# Antibody design review: a *Dielma fastidiosa* ferredoxin domain

The target is the (2Fe-2S) ferredoxin domain-containing protein of *Dielma fastidiosa*.

Target sequence: MVTIEICIGSSCFVKGSNEVVELLKNYIAEHHLEEKVQLKGAFCMGQCTKGLGIKVNGKILEGATLYNVVDLLEPELKELL

Starting antibody Fv, numbered sequentially along each chain: VH: QVQLVQSGAEVKKPGSSVKVSCKASGGSISTYPTSWVRQAPGQGLEWMGWIFPLFDMTNYAQKFQGRVIITADESSNTAYMELNSLKSEDTAVYYCAKMGRLSESEDDDGFYAVFDIWGQGTMVTVSS VL: DIVLTQTPLSLPVSLGDQASISCRSSQSLVDSDGYTYLHWYLQKPGQSPKLLIYKVSNRASGVPDRFSGSGSGTDFTLKISRVEAEDLGVYFCSQALNMESLTFGAGTKLELK

Computed backbone of the complex, before any changes:
Amino acid sequence: MVTIEICIGSSCFVKGSNEVVELLKNYIAEHHLEEKVQLKGAFCMGQCTKGLGIKVNGKILEGATLYNVVDLLEPELKELL
Amino acid sequence: QVQLVQSGAEVKKPGSSVKVSCKASGGSISTYPTSWVRQAPGQGLEWMGWIFPLFDMTNYAQKFQGRVIITADESSNTAYMELNSLKSEDTAVYYCAKMGRLSESEDDDGFYAVFDIWGQGTMVTVSS
Amino acid sequence: DIVLTQTPLSLPVSLGDQASISCRSSQSLVDSDGYTYLHWYLQKPGQSPKLLIYKVSNRASGVPDRFSGSGSGTDFTLKISRVEAEDLGVYFCSQALNMESLTFGAGTKLELK
């Protein structure tokens, strides 16, 4: 089980969070990952960044944006694909 | 674009409960928080709580904790707000509102927690 | 809870006037990211509120440039450079510094003299 955490609080910024959530939900469905990947919300990720607040199994995806989030996730998901 | 349509006006007796619905179209309610905000006649706006269905998360204003229940049904794309133990001071218009991001700039990097889409409001009158 | 105090509560104007509405916060609305989580809504007579200004000074889509927001920390101002009939209604400031407690100002009614 791979856990993807998305920051949803105003104190933990998530750039384009609604759009990223929809993108990731569709990605999980398209690759049949519903039983292997869990999306979770979080208010605080323990690090103040000005980027998209995303963690994969506790690892911060540095520099994440709506435009690169899938590319950043794929190395972390490669064993499931 | 998301649109929110609420259920019709209700007249209730003190001590009863009301459940207001908020049906969304143009997007899934699972992927954003939906808030409930009320406005008593001639008064200001009062936030009651929100639900974020994808994460199974709810959050209630302290004033309403224990009296309000906010739920969502993803199959009908509808959010609900139930207020229990009604009193005359609960007479108000009840709004649902989508919370979200409004930035269209590539360099804008935040979720701003704005109420960007509002339902039309539901008048709830509590009288004996 | 963060208290937002709006002044004035009623603002009578003639069409074409400038208008200025104040919102003062009981504590700073600047988050650790450097952004300020102060928003403005307009509720026209008989309508739901609509987002007008977000993050102090950013106009929402479709909002005319005669609306401007300014301020910092705890003191904020909404200005209308030339009031039109469609601008009449109640203006609310709102803070969203903390997703666990959202608050509004009491409102400022912009109305004809």
């Amino acid at each position: 089980m791979v856990t993807i955490e998305i920051c949803i609080g105003s104190s933990c910024f998530v750039k384009g969070s609604n759009e990223v959530v929809e993108l990731l939900k569709n990605y999980i469905a398209e690759h049949h990952l519903e039983e292997k990947v869990q999306l979770k919300g979080a208010f605080c990720m323990g690090q103040c960044t000005k980027g998209l607040g995303i963690k994969v199994n506790g690892k911060i995806l540095e520099g994440a944006t709506l435009y690169n989030v899938v590319d950043l996730l794929e190395p972390e998901l490669k064993e499931l694909l | 674009q998301v649109q929110l349509v609420q259920s019709g006006a209700e007249v209730k007796k003190p001590g009863s409960s009301v459940k207001v619905s908020c049906k969304a179209s143009g997007g899934s309610i699972s992927t954003y928080p939906t808030s409930w905000v009320r406005q008593a006649p001639g008064q200001g706006l009062e936030w009651m709580g929100w639900i974020f269905p994808l994460f199974d998360m709810t959050n209630y204003a302290q004033k309403f904790q224990g009296r309000v229940i906010i739920t969502a049904d993803e199959s009908s794309n509808t959010a609900y707000m139930e207020l229990n133990s009604l009193k005359s001071e609960d007479t108000a218009v009840y709004y649902c509102a989508k919370m979200g991001r409004l930035s269209e700039s590539e360099d804008d990097d935040g979720f701003y927690a704005v109420f960007d889409i509002w339902g039309q409001g539901t008048m709830v009158t509590v009288s004996s | 809870d963060i208290v937002l105090t709006q002044t004035p509560l009623s603002l009578p104007v003639s069409l074409g006037d400038q208008a200025s509405i104040s919102c003062r916060s009981s504590q700073s609305l600047v988050d650790s990211d450097g952004y300020t989580y102060l928003h403005w809504y307009l509720q026209k007579p008989g309508q739901s509120p609509k987002l007008l200004i977000y993050k102090v000074s950013n106009r929402a889509s479709g909002v005319p440039d005669r609306f401007s927001g300014s301020g910092s920390g705890t003191d904020f101002t909404l200005k209308i450079s030339r009031v039109e009939a469609e601008d009449l209604g109640v203006y609310f400031c709102s803070q969203a510094l903390n997703m666990e407690s959202l608050t509004f100002g009491a409102g400022t009614k912009l109305e004809l003299k």

All structures and binding effects here are computed, not measured.

## Round 1: heavy-chain F55T/F111Y, light-chain Y37E

These swaps replace three aromatics whose contacts are unknown, because the starting design has no reliable placement on the target. The variant scores below the start, which remains the reference. It cannot be placed reliably either, so contacts offer no explanation.

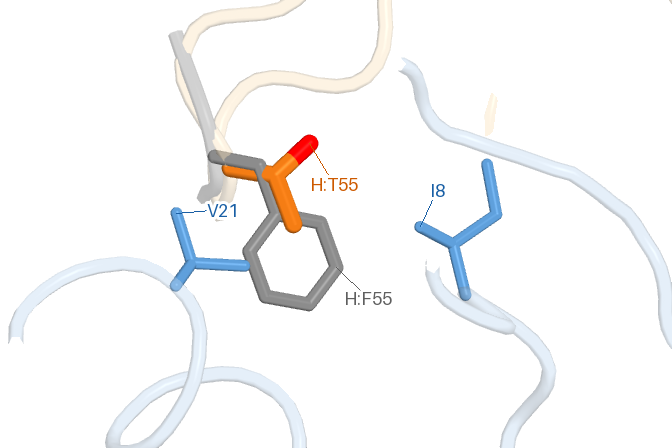
Heavy-chain F55T near target Ile8 and Val21, with the old binder overlaid on the new pose (old side chain gray, new orange, target blue). Each close-up shows one of several predicted models, with close polar atoms joined by dashes; the text goes by what most predictions agree on, which may be fewer bonds.

## Round 2: heavy-chain L54N/N59W

In CDR-H2, heavy-chain Leu54 becomes asparagine and Asn59 becomes tryptophan; neither has known contacts. The pair is a predicted gain and becomes the reference.

A credible pose emerges. Heavy-chain Asn54 hydrogen-bonds to target Glu22 and Lys25 and rests against Val21, while heavy-chain Trp59 meets target Phe43. An amide plausibly suits those charged helix residues, and an indole the aromatic loop residue, though neither swap is tested alone.

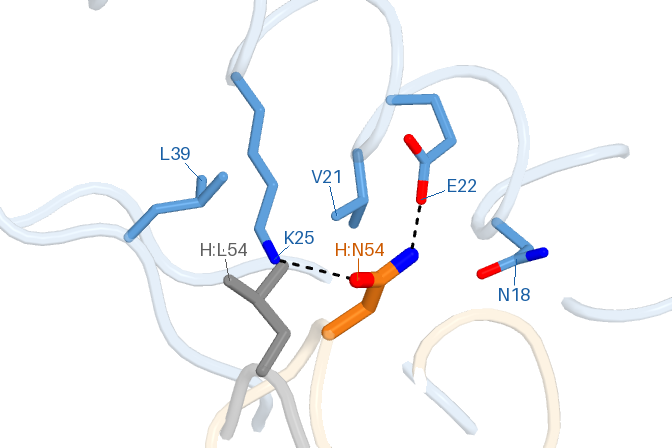
Heavy-chain L54N with target Asn18, Val21, Glu22, Lys25 and Leu39.

## Round 3: heavy-chain R101I, light-chain A96N

Heavy-chain Arg101 forms a salt bridge with target Glu19, and light-chain Ala96 a backbone hydrogen bond with target Ser10. Swapping both leaves the prediction about level, and the reference stays. The bridge disappears, while light-chain Asn96 adds a hydrogen bond to target Ser10. Either the changes cancel or neither matters much.

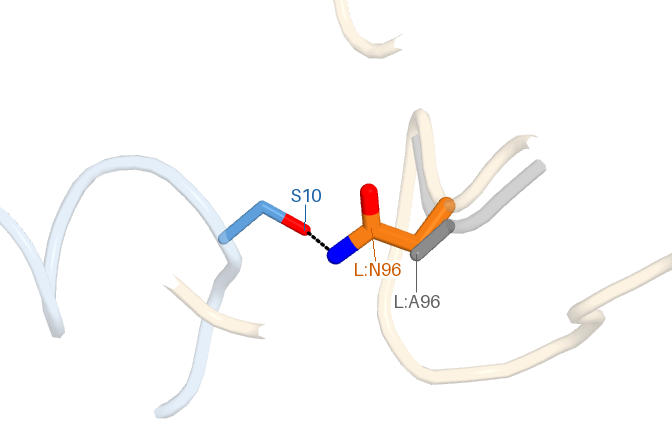
Light-chain A96N beside target Ser10.

## Round 4: heavy-chain N54L/D109P

Leucine returns in place of heavy-chain Asn54, the partner of target Glu22 and Lys25. Proline replaces heavy-chain Asp109, which grazes target Phe13, Val14 and Gly16 from CDR-H3. The combination is computed to be unfavorable and is dropped. The pose becomes uncertain, perhaps because leucine cannot replace the amide's hydrogen bonds, or because proline constrains the loop.

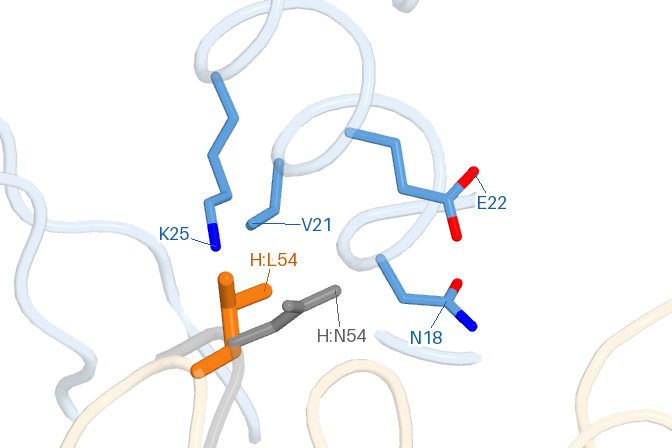
Heavy-chain N54L with target Asn18, Val21, Glu22 and Lys25.

## Round 5: heavy-chain R101P/D109G, light-chain M99G

This round removes the salt-bridging heavy-chain Arg101, the peripheral heavy-chain Asp109, and light-chain Met99, which lies against target Gly9, Phe13 and Phe43. Predicted binding is essentially unchanged, and nothing is kept.

Heavy-chain Pro101 reaches target Phe13, the glycines contact little, and light-chain Ala96 loses its bond to target Ser10. The proline may compensate, or the lost contacts may be dispensable.

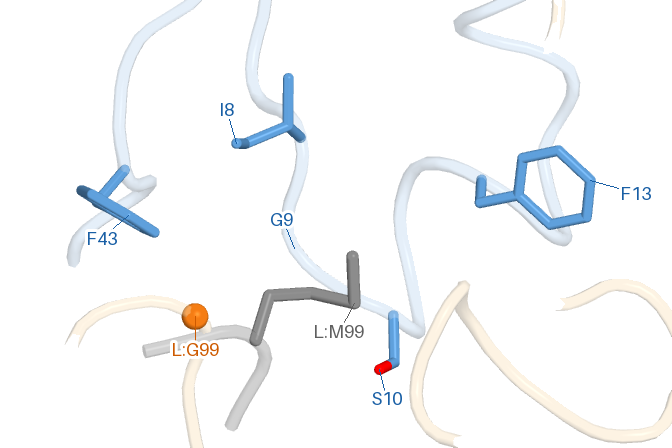
Light-chain M99G with target Ile8, Gly9, Ser10, Phe13 and Phe43.

## Round 6: heavy-chain F52L/F111Y

Heavy-chain Phe52 sits against target Phe13 and Asn18, while heavy-chain Phe111 only skims target Ser10, Phe13 and Val14. The variant scores about level with the reference, which stands. Heavy-chain Leu52 contacts target Ile8 instead, and heavy-chain Tyr111 stays marginal, suggesting that one hydrophobic contact can substitute for another.

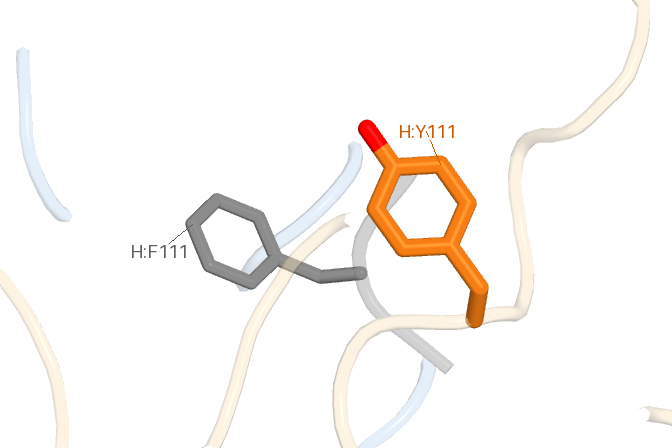
Heavy-chain F111Y, old binder overlaid on the new pose, with no target residue near enough to draw.

## Round 7: heavy-chain P53L/D56Q/D109L

Heavy-chain Pro53 and Asp56 make no lasting contact, and Asp109 only brushes the target. The triple swap is a better predicted binder and is carried forward.

Heavy-chain Leu109 settles against target Val14, heavy-chain Gln56 grazes target Leu39, and heavy-chain Leu53 stays out of contact. Heavy-chain Phe52 and Phe55 also gain target Ile8 and Phe13, respectively. Better hydrophobic packing is a likely cause, but no single swap can be credited.

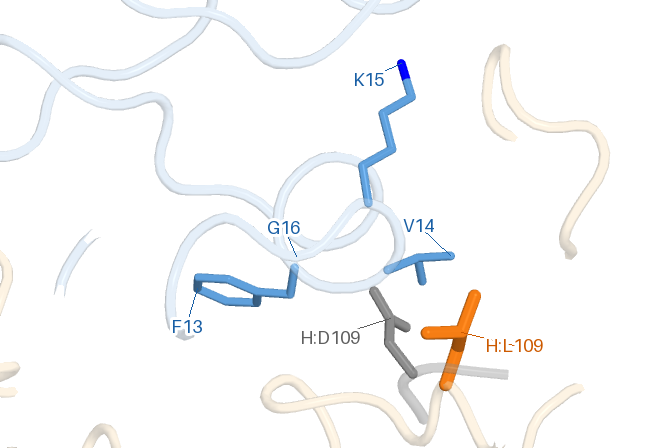
Heavy-chain D109L with target Phe13, Val14, Lys15 and Gly16.

## Round 8: heavy-chain N54L/Y112L

Heavy-chain Asn54 now hydrogen-bonds to target Asn18, Glu22 and Lys25; heavy-chain Tyr112 bonds to target Asn18 and leans on Phe13. Making both leucine brings a large predicted loss, so the reference holds.

Heavy-chain Leu54 still touches the helix, but heavy-chain Leu112 hardly reaches the target. Their hydrogen bonds are gone, as is the heavy-chain Arg101 salt bridge. This surface appears to need polar partners.

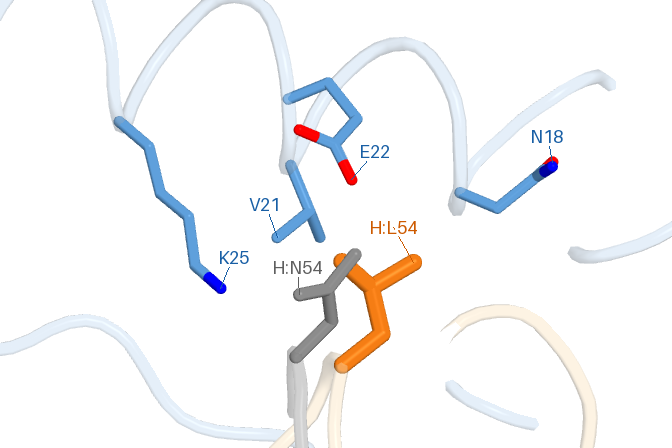
Heavy-chain N54L beside target Asn18, Val21, Glu22 and Lys25.

## Round 9: light-chain E100V

Light-chain Glu100, in CDR-L3, lies against target Phe43. Valine scores below it and is not kept. The contact survives, leaving the result unexplained.

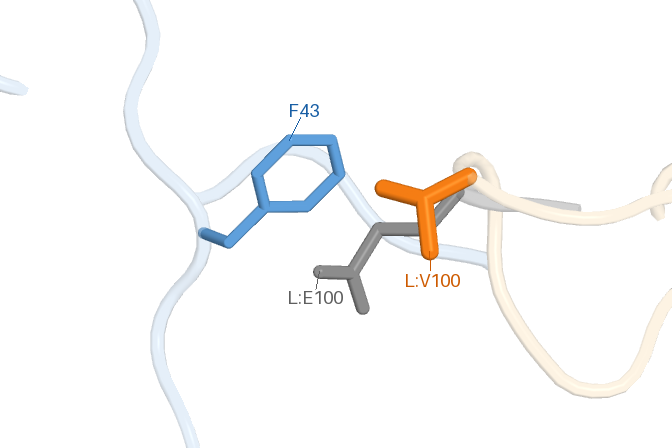
Light-chain E100V beside target Phe43.

## Round 10: heavy-chain F55W, light-chain D33N

Heavy-chain Phe55 nestles among target Ile6, Ile8, Phe13, Ser17, Asn18 and Val21, and pairs backbone to backbone with target Gly41. Light-chain Asp33 contacts target Ser11. The variant is a far poorer predicted binder and is discarded. No dependable pose remains. Tryptophan may be too large for this pocket, although the lost light-chain charge could contribute.

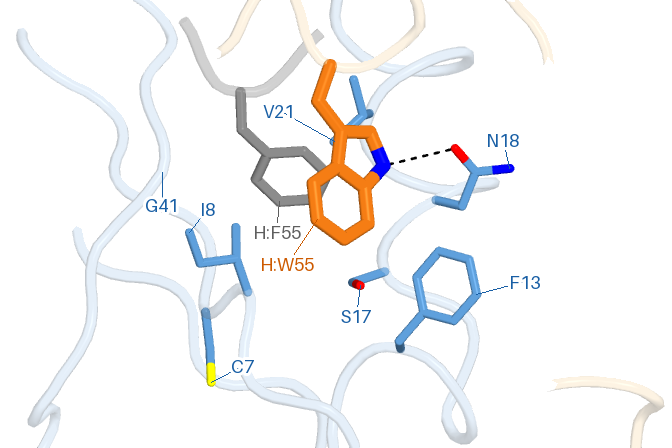
Heavy-chain F55W among target Ile8, Phe13, Ser17, Asn18, Val21 and Gly41.

## Round 11: heavy-chain F52M/L109F, light-chain Y37D

Heavy-chain Phe52 touches target Ile8, Phe13 and Asn18; heavy-chain Leu109 touches target Val14; and light-chain Tyr37 touches target Ser10. The swaps score far below the reference, which is retained.

Heavy-chain Met52 loses target Asn18, heavy-chain Phe109 shifts to target Lys15 and Gly16, and light-chain Asp37 disengages. Light-chain Tyr35 and Met99 also shed contacts, so a loosened light chain may be part of the cause.

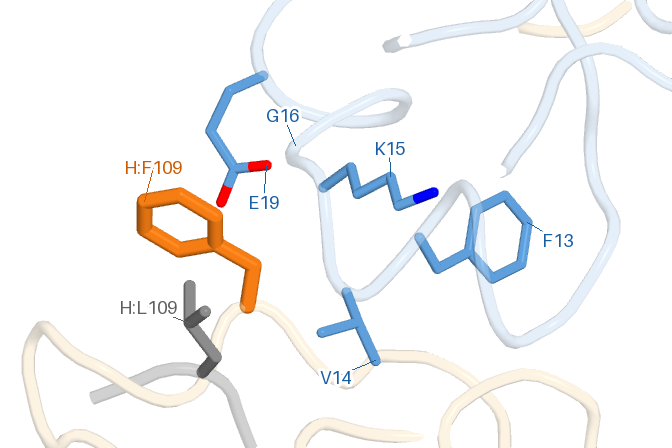
Heavy-chain L109F with target Phe13, Val14, Lys15, Gly16 and Glu19.

## Round 12: heavy-chain A113V

Heavy-chain Ala113, in CDR-H3, only just reaches target Ser10. Valine is computed to be strongly favorable and enters the reference. It presses against target Ser10 and Phe13, probably filling a gap that alanine's methyl leaves open.

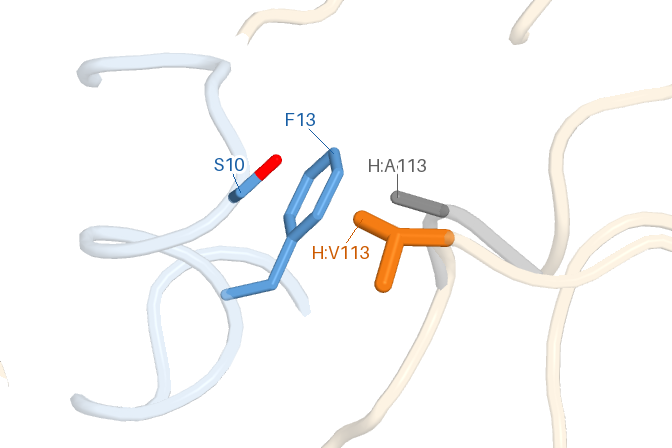
Heavy-chain A113V with target Ser10 and Phe13.

## Round 13: heavy-chain Y112S

Heavy-chain Tyr112 rests on target Phe13 and Asn18 and hydrogen-bonds to Asn18 and Glu19. Serine gives a large predicted loss and is rejected. It makes no lasting contact, and heavy-chain Val113 loses target Ser10 and Phe13. The ring apparently both carries the hydroxyl to the helix and helps seat the loop.

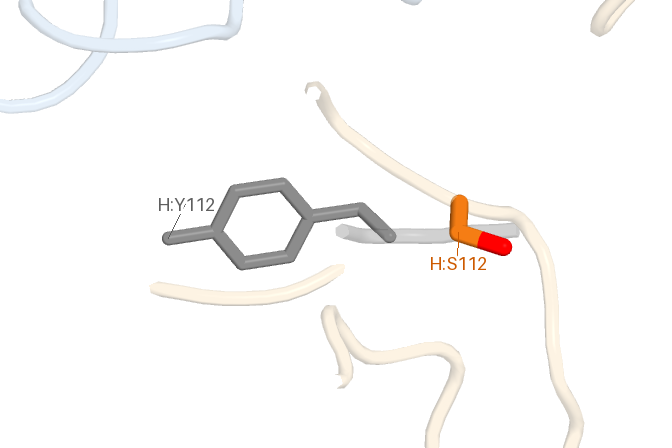
Heavy-chain Y112S, old binder overlaid on the new pose, with no target residue near enough to draw.

## Round 14: heavy-chain L109P, light-chain M99Y

Heavy-chain Leu109 now only skims target Val14, Glu19 and Leu66, while light-chain Met99 contacts target Gly9, Phe13 and Phe43. The pair scores far below the reference and is dropped.

Heavy-chain Pro109 meets target Val14, and light-chain Tyr99 loses target Phe13. Further away, heavy-chain Met57 gains target Ala42, but heavy-chain Thr31, Phe52 and Asn54 lose interactions with target Asn18. Since round 5 tolerates glycine at both swapped positions, added bulk or rigidity may be shifting the pose.

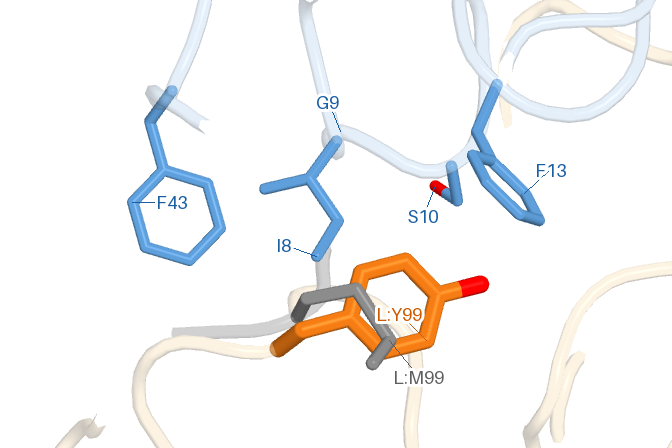
Light-chain M99Y with target Ile8, Gly9, Ser10, Phe13 and Phe43.

## Round 15: heavy-chain T31Y/F52Y/L109F

Heavy-chain Thr31 bonds through its backbone to target Asn18, heavy-chain Phe52 contacts target Ile8, Phe13 and Asn18, and heavy-chain Leu109 is marginal. Enlarging all three is computed to be strongly unfavorable, and the reference stays.

Heavy-chain Tyr31 keeps its bond and adds target Glu22, heavy-chain Tyr52 bonds to target Asn18 but leaves Phe13, and heavy-chain Phe109 meets target Val14. However, heavy-chain Val113 loses its contacts and heavy-chain Phe55 loses target Asn18, suggesting that the extra bulk disturbs the central packing.

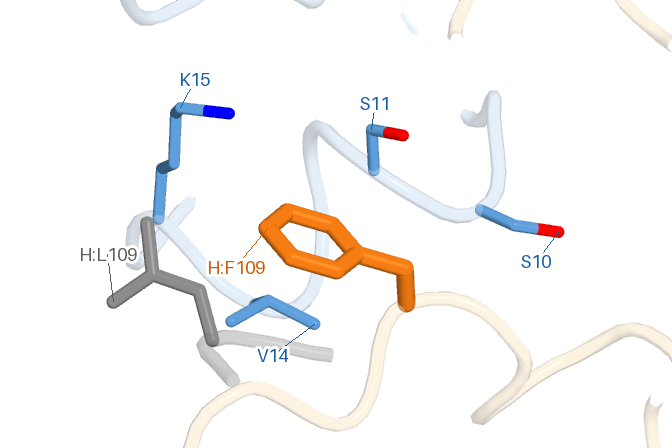
Heavy-chain L109F with target Ser10, Ser11, Val14 and Lys15, old binder overlaid on the new pose.

## Heavy-chain P53L/L54N/D56Q/N59W/D109L/A113V

The best design combines rounds 2, 7 and 12. It scores far above the start and has a confidently modelled interface.

Final sequence: VH: QVQLVQSGAEVKKPGSSVKVSCKASGGSISTYPTSWVRQAPGQGLEWMGWIFLNFQMTWYAQKFQGRVIITADESSNTAYMELNSLKSEDTAVYYCAKMGRLSESEDDLGFYVVFDIWGQGTMVTVSS VL: DIVLTQTPLSLPVSLGDQASISCRSSQSLVDSDGYTYLHWYLQKPGQSPKLLIYKVSNRASGVPDRFSGSGSGTDFTLKISRVEAEDLGVYFCSQALNMESLTFGAGTKLELK

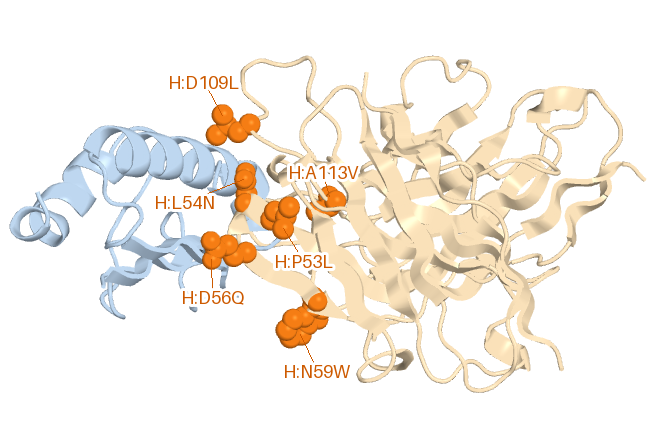
The final complex, target pale blue and binder pale orange, with side chains changed from the start as orange spheres.

## What this target wants

The predictions favor a hydrophobic center over target Ile8, Phe13 and Phe43, supplied by heavy-chain Trp50, Phe52, Phe55, Met57 and Trp59, with Phe55 fitting between the target's helix and strands. They also favor a small branched side chain, heavy-chain Val113, against target Ser10 and Phe13.

Along target Asn18, Glu19, Glu22 and Lys25, they favor hydrogen-bonding partners: the amide of heavy-chain Asn54 and the long phenolic side chain of heavy-chain Tyr112. Light-chain Asp33, Tyr35 and Tyr37 cover target Ser11, Val14 and Ser10, and light-chain Glu100 is preferred to valine beside target Phe43.

Single swaps argue against shortening heavy-chain Tyr112 or Val113. Combined swaps argue, less firmly, against leucine at heavy-chain 54, tryptophan at 55, and proline or phenylalanine at 109, and against an acid at light-chain 37 or tyrosine at light-chain 99.